The target is a DUF7878 domain-containing protein from Gammaproteobacteria.

Target sequence: MNSMPCEINFQIVDRPEEPLTKMALSQVDGRLQILNEGRLIFSEDDICLAEFAAQLSNWLNKDFPCKPFIHESMDYEEPFVIMADVVDNDITLSSPWWVEGISSPSIFKLNEFIDAVNLFLNKFEEELPNISSIY

Starting nanobody, numbered sequentially along the chain: QVQLQESGGGLVQAGGSLRLSCAASGSISGLLSVGWYRQAPGKLRELVAAILRGGITTYADSVKGRFTISRDNAKNTVYLQMNSLKAEDTAVYYCNAIEKLRGSADRYWGQGTQVTVSS

Predicted structure:
């Protein structure tokens, strides 16, 4: 049985008010889960999902691969929750919130991580049509 | 912009110890991450150890229990204590840092220091 190399799954709990404005980015919260080869490495119920999506989209368009990705929010006490850095042809993920039992950085092949990010962004847009217009 | 300078590499017998230092040009207490990668000939760079902001340390499985990362904020220096060295630890060791200032995140590398473990 083959595990998926990288999976980024979500469940929206709070949806944005209409009409969509930049304030909606702080209004979309829910569960975010990341798996490495089928093993859960990150699972948090209270993630600012629209901020995460916007930050990923902007990183892909403007900062990838030269700069790291940072997921942060004023709603979090930590300075970041997920960090992704490109080193050679790999992505190293770091988080202060790894699930229990995960103590090493998670490493993904670059193309597999980018494919997972694009799939997440597409699914997020399908659930919240036009959300990408406010990123 | 952070400049990083490694020192402490050299030749050591298997089973021996070395301590690497990474001096930063500015304060290290505000960095999101600081740590060490290594690259053996013909291989990609691999993470060895890092300290995240807030003090969480992380290690590659291959070095757990043998290597210890630490920092001295007053000296703006990060250390890697390497014990029980093996031939497979032979590599160039690079200091690495990630900083976020004014909404921009940036990655910095040192020049590297050679560690050679002879059998």
């Amino acid at each position: 049985m083959n595990s998926m190399p990288c999976e980024i799954n979500f469940q929206i709990v709070d949806r944005p008010e209409e009409p969509l404005t930049k304030m909606a980015l702080s209004q979309v919260d829910g569960r975010l889960q990341i798996l490495n080869e089928g093993r859960l490495i990150f699972s948090e119920d209270d993630i600012c999902l629209a901020e995460f999506a916007a930050q990923l989209s902007n990183w892909l368009n403007k900062d990838f691969p030269c700069k790291p990705f940072i997921h942060e929010s004023m709603d979090y006490e930590e300075p970041f929750v997920i960090m992704a850095d490109v080193v050679d042809n790999d992505i190293t993920l770091s988080s202060p919130w790894w699930v229990e039992g995960i103590s090493s950085p998670s490493i993904f092949k670059l193309n597999e991580f980018i494919d997972a990010v694009n799939l997440f962004l597409n699914k997020f847009e399908e659930e919240l049509p036009n959300i990408s217009s406010i990123y | 912009q952070v400049q990083l300078q490694e020192s402490g590499g050299g030749l050591v017998q298997a089973g021996g110890s070395l301590r690497l230092s990474c001096a930063a040009s500015g304060s290290i207490s505000g960095l999101l991450s600081v740590g060490w990668y290594r690259q053996a000939p013909g291989k990609l760079r691999e993470l060895v150890a890092a300290i995240l902001r807030g003090g969480i340390t992380t290690y590659a499985d291959s070095v757990k229990g043998r290597f210890t990362i630490s920092r001295d904020n007053a000296k703006n220096t990060v250390y890697l204590q390497m014990n029980s060295l093996k031939a497979e630890d032979t590599a160039v060791y690079y200091c690495n840092a990630i900083e976020k200032l004014r909404g921009s995140a940036d990655r910095y590398w040192g020049q590297g220091t050679q560690v050679t473990v002879s059998s």

All structures and binding changes here are computed predictions, not measurements.

## Step 1: T58L/K100P/A105S

Binder Thr58 contacts target Ser103 and Pro105, while in CDR3, Lys100 pairs with target Glu72 and Ala105 touches target Pro68 and Ile70. Predicted affinity falls. Leu58 trades a hydrogen bond for packing and Ser105 gains one, but Pro100 loses the salt bridge, a plausible cost.

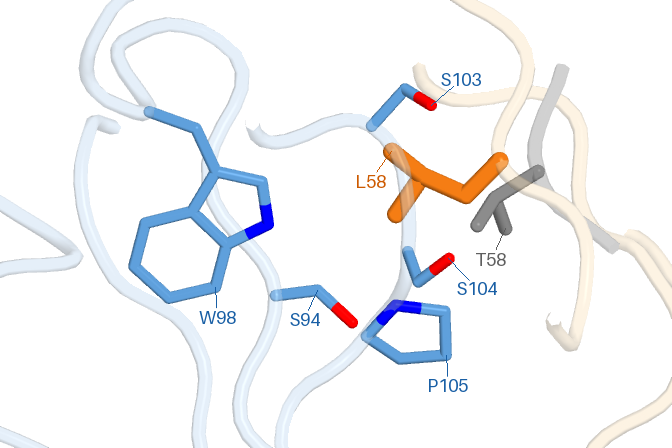
T58L near target Ser94, Ser103 and Pro105, with the old side chain gray, the new orange and target residues blue. These views use one predicted model apiece and draw its polar contacts as dashes; the text counts only contacts that most of the models share.

## Step 2: L32I

Leu32 in CDR1 rests against target Ile70 and Phe80. The replacement is predicted to diminish binding. Isoleucine keeps both partners, so its different branching may simply fit less well.

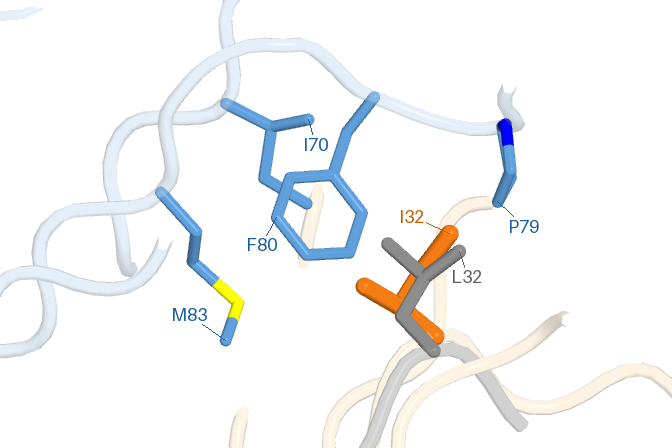
L32I with target Ile70, Pro79, Phe80 and Met83.

## Step 3: S104G

Ser104 in CDR3 hydrogen-bonds to target Lys67. With glycine, predicted affinity rises, and the variant becomes the parent sequence. That bond disappears, but binder Lys100 now reaches target Ile70 and the Pro79 backbone, suggesting that added flexibility lets the loop settle better.

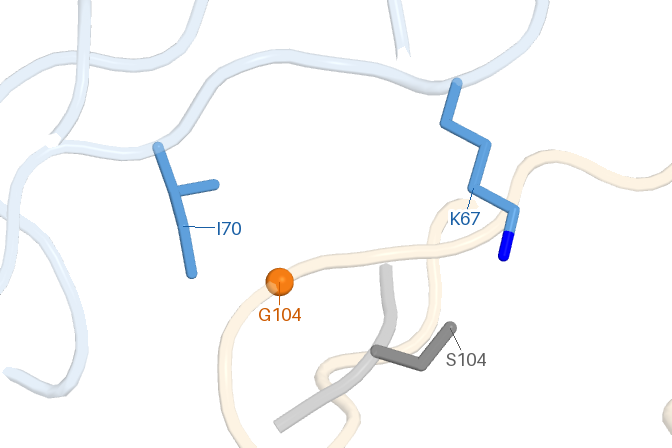
S104G with target Lys67 and Ile70.

## Step 4: I56T/Y59E/I98D

In CDR2, Ile56 touches target Pro96 and Tyr59 bonds through its backbone to target Ser104; Ile98 in CDR3 meets target Pro68, Met83 and Asp85. Predicted affinity falls sharply, and no reliable binding arrangement emerges. Asp98 would put charge on a largely hydrophobic patch beside another aspartate, though its effect is not isolated.

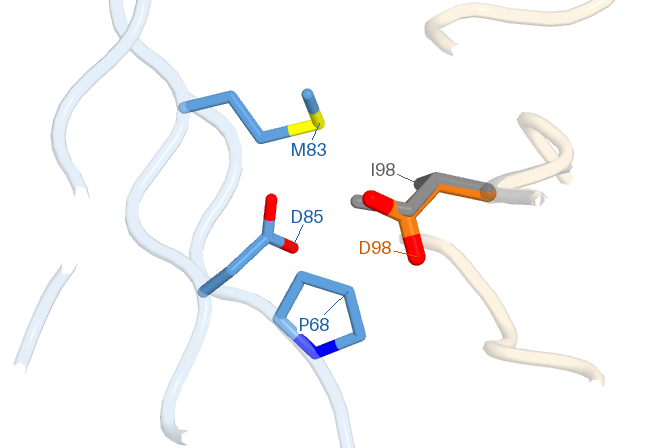
I98D with target Pro68, Met83 and Asp85.

## Step 5: S33K/G54R/I56E

Ser33 in CDR1 grazes target Met83, binder Gly54 has no stable partner, and binder Ile56 lies against target Pro96. The combination is predicted to diminish binding greatly. The nanobody cannot be placed with confidence, leaving no contacts to explain why.

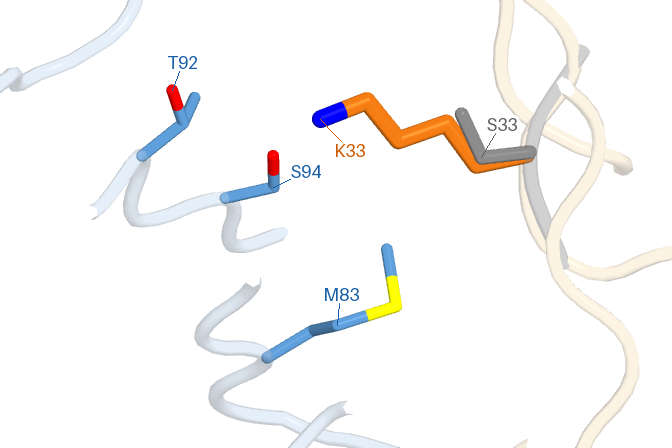
S33K, overlaid on the earlier pose, with target Met83, Thr92 and Ser94.

## Step 6: L32Y/R53M/K100I

Binder Leu32 now contacts target Pro79, Phe80 and Met83; Arg53 in CDR2 brushes target Pro79; and binder Lys100 engages target Ile70, Glu72 and Pro79. Predicted affinity falls steeply. Tyr32 shifts toward target Ser94, Met53 finds no lasting partner, and Ile100 touches only target Phe80. Losing lysine's polar bonds probably contributes.

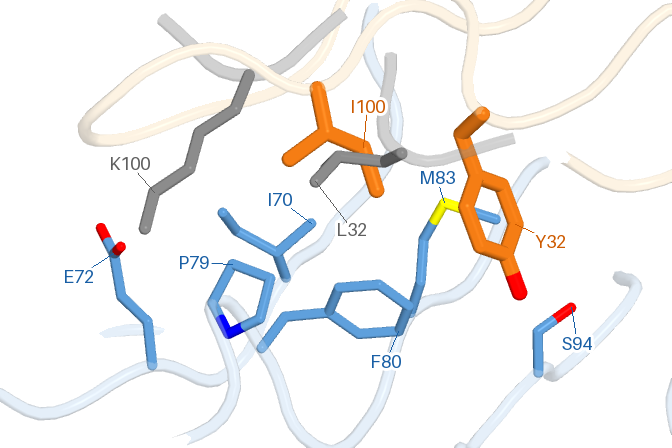
L32Y/K100I with target Ile70, Glu72, Pro79, Phe80 and Met83.

## Step 7: L32F/L52Y/K100L

Binder Leu32 and Lys100, with those same contacts, are replaced alongside CDR2 Leu52, which meets target Phe80 and Ser94. A large fall in predicted affinity follows. Both new rings touch target Phe80, and binder Arg53 takes over the Glu72 salt bridge, yet Leu100 hardly engages. Aromatic bulk, the missing lysine or both may be responsible.

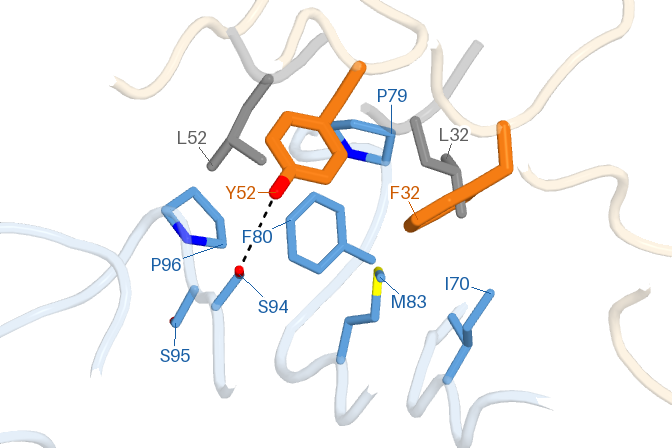
L32F/L52Y with target Ile70, Phe80, Met83 and Ser94.

## Step 8: R53K/G103E/G104N

Binder Arg53 skims target Pro79, while CDR3 Gly103 and Gly104 lie loosely near target Glu72. Predicted affinity is essentially unchanged, and the parent sequence stays. Lys53 meets target Pro79 and Asn104 bonds to target Asp63, but binder Lys100 loses its Ile70 and Pro79 contacts, perhaps cancelling the gains.

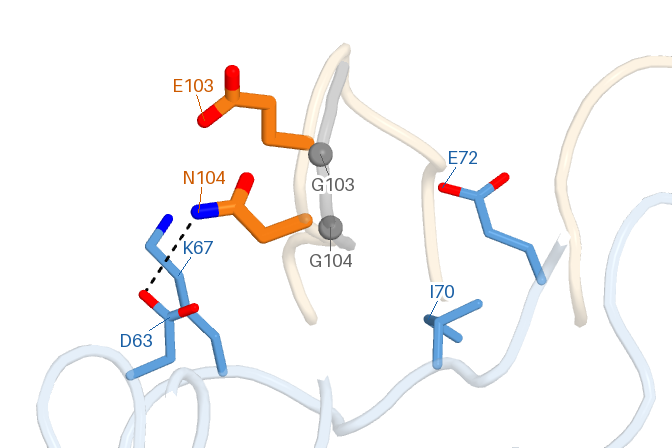
G103E/G104N with target Asp63, Lys67, Ile70 and Glu72.

## Step 9: S33K/T58S/R107S

Binder Ser33 lightly touches target Met83, and binder Thr58 contacts target Ser103 and Pro105. Arg107 in CDR3 meets target Cys66 and Pro68 and forms a salt bridge with Asp85. This set is predicted to boost binding and is carried forward.

Lys33 takes over the Asp85 salt bridge, lies along target Met83 and hydrogen-bonds to target Ser94. Ser58 and Ser107 keep only their proline contacts. Lys33 may succeed here, unlike in step 5, because Arg107 no longer competes for Asp85, although other replacements also differ.

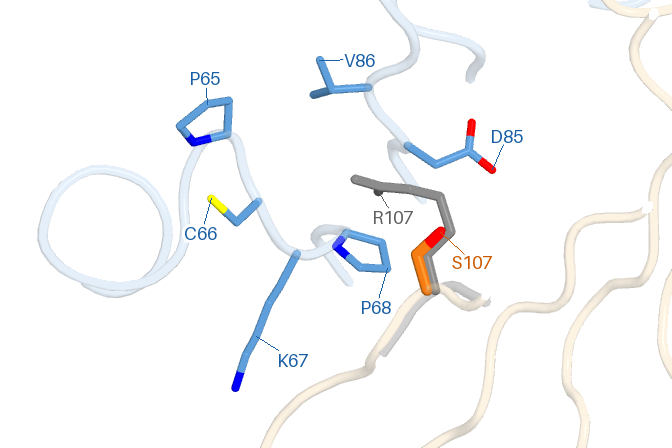
R107S with target Cys66, Pro68 and Asp85.

## Step 10: R53I/I56E/R102L

Binder Arg53 makes marginal contact with target Pro79, binder Ile56 touches target Pro96, and CDR3 Arg102 has no consistent partner. Predicted affinity rises, giving a new parent sequence. Ile53 sits against Pro79, Glu56 retains Pro96, and Leu102 remains unengaged. Better packing or reduced positive charge could help, but neither is isolated.

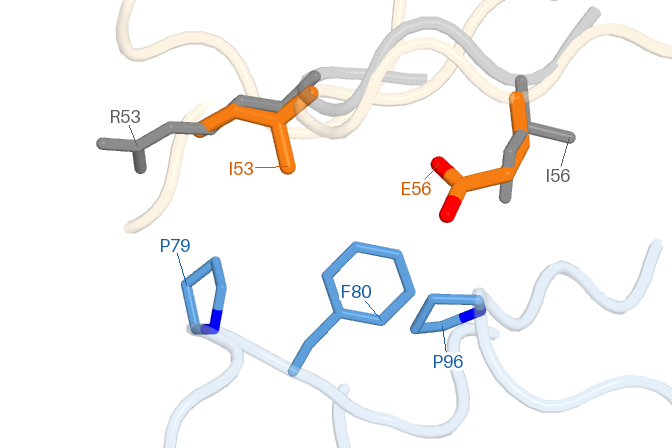
R53I/I56E with target Pro79, Phe80 and Pro96.

## Step 11: S58T/I98L/D106Q

Binder Ser58 touches target Pro105, binder Ile98 covers target Pro68 and Met83, and CDR3 Asp106 adjoins target Lys67. These replacements are predicted to diminish binding substantially. Thr58 keeps its contact and Leu98 adds target Asp85, but Gln106 withdraws and binder Lys33 loses its bond to target Ser94. Removing the negative charge near Lys67 may add to the cost.

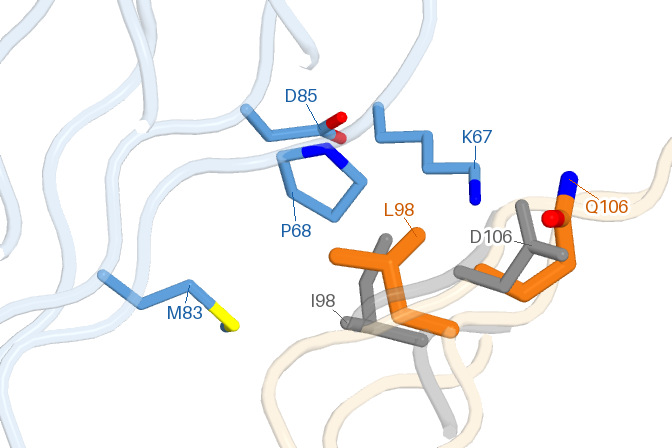
I98L/D106Q with target Lys67, Pro68, Met83 and Asp85.

## Step 12: I98L

Binder Ile98, against target Pro68 and Met83, is now replaced alone. Predicted affinity falls, though less than in step 11. Leucine keeps both contacts and extends to target Asp85, possibly crowding that charged group.

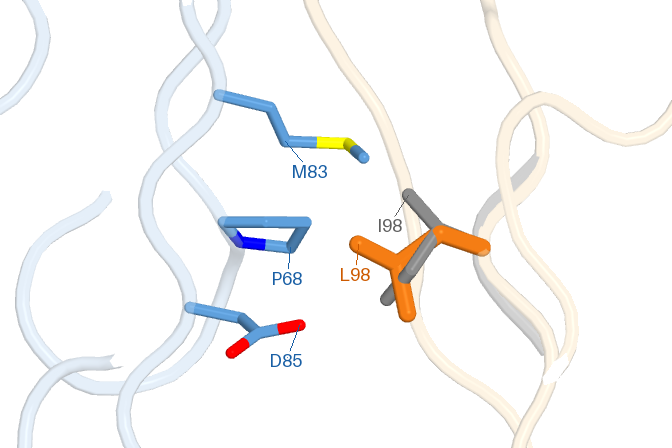
I98L with target Pro68, Met83 and Asp85.

## Step 13: I53Q

Binder Ile53 rests on target Pro79. Glutamine leaves predicted affinity about level and is not kept. It only brushes the proline, suggesting that this contact contributes little.

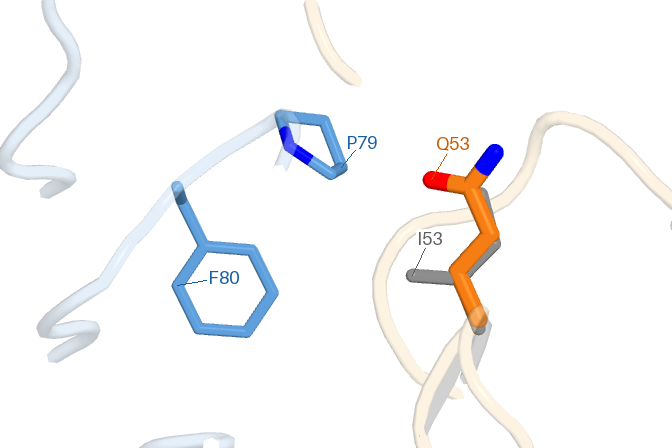
I53Q with target Pro79 and Phe80.

## Step 14: Y59D

Binder Tyr59 now lies loosely beside the target's Ser103–Pro105 loop. Predicted affinity holds steady, so the parent sequence remains. Asp59 forms a backbone hydrogen bond with target Ser103, perhaps offset by binder Tyr37 losing its bond to target Asp85.

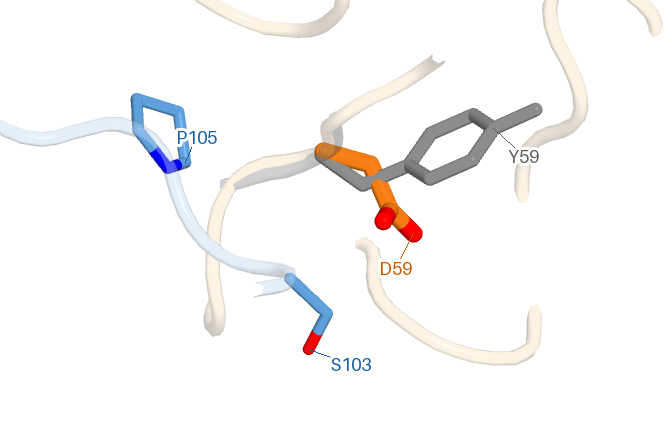
Y59D with target Ser103 and Pro105.

## Step 15: Y59F

Binder Tyr59, at the edge of that same loop, loses its hydroxyl. Predicted affinity hardly changes, and the replacement is not adopted. Phenylalanine is equally peripheral, so the hydroxyl appears dispensable.

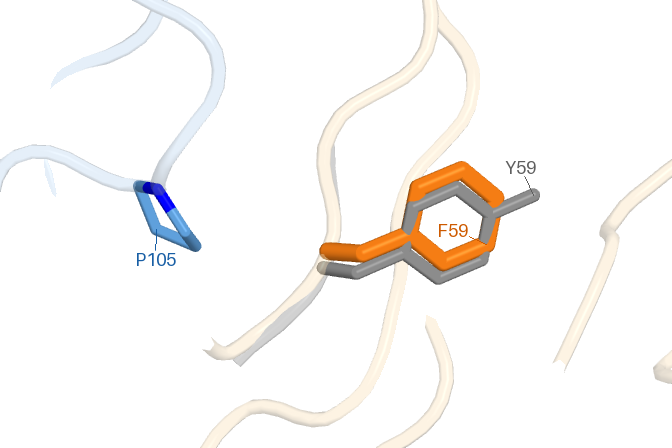
Y59F with target Pro105.

## Final design and target preferences

The best design, from step 10, carries S33K/R53I/I56E/T58S/R102L/S104G/R107S. Its interface is confidently modelled, and its predicted affinity is far above that of the start.

Final sequence: QVQLQESGGGLVQAGGSLRLSCAASGSISGLLKVGWYRQAPGKLRELVAAILIGGETSYADSVKGRFTISRDNAKNTVYLQMNSLKAEDTAVYYCNAIEKLLGGADSYWGQGTQVTVSS

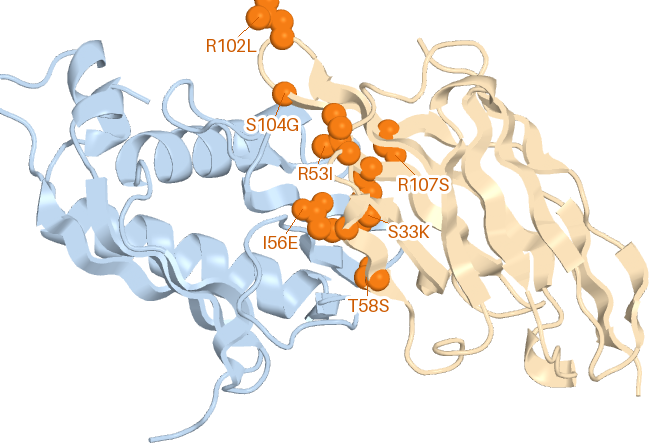
The final complex, with the target pale blue, the binder pale orange and changed side chains as orange spheres.

The predictions favor well-fitted aliphatic side chains over the target's hydrophobic surface: binder Leu32 and Leu52 around Phe80, and binder Ile98 on Pro68 and Met83. They also favor complementary charges, with binder Lys33 at target Asp85, Lys100 at Glu72 and Asp106 near Lys67, although these were tested only in combinations. Glycine at binder position 104 is preferred to serine, while positions 53 and 59 tolerate variety. Framework Tyr37, Leu44, Arg45 and Trp109 engage target Val87 and Asp88, and framework Asp61 and Lys64 bond to target Ser104, but none was varied.

The predictions argue against swapping leucine and isoleucine at binder positions 32 and 98. Less certainly, they disfavor aromatic rings at 32 and 52, an acid at 98, and nonpolar replacements for Lys100.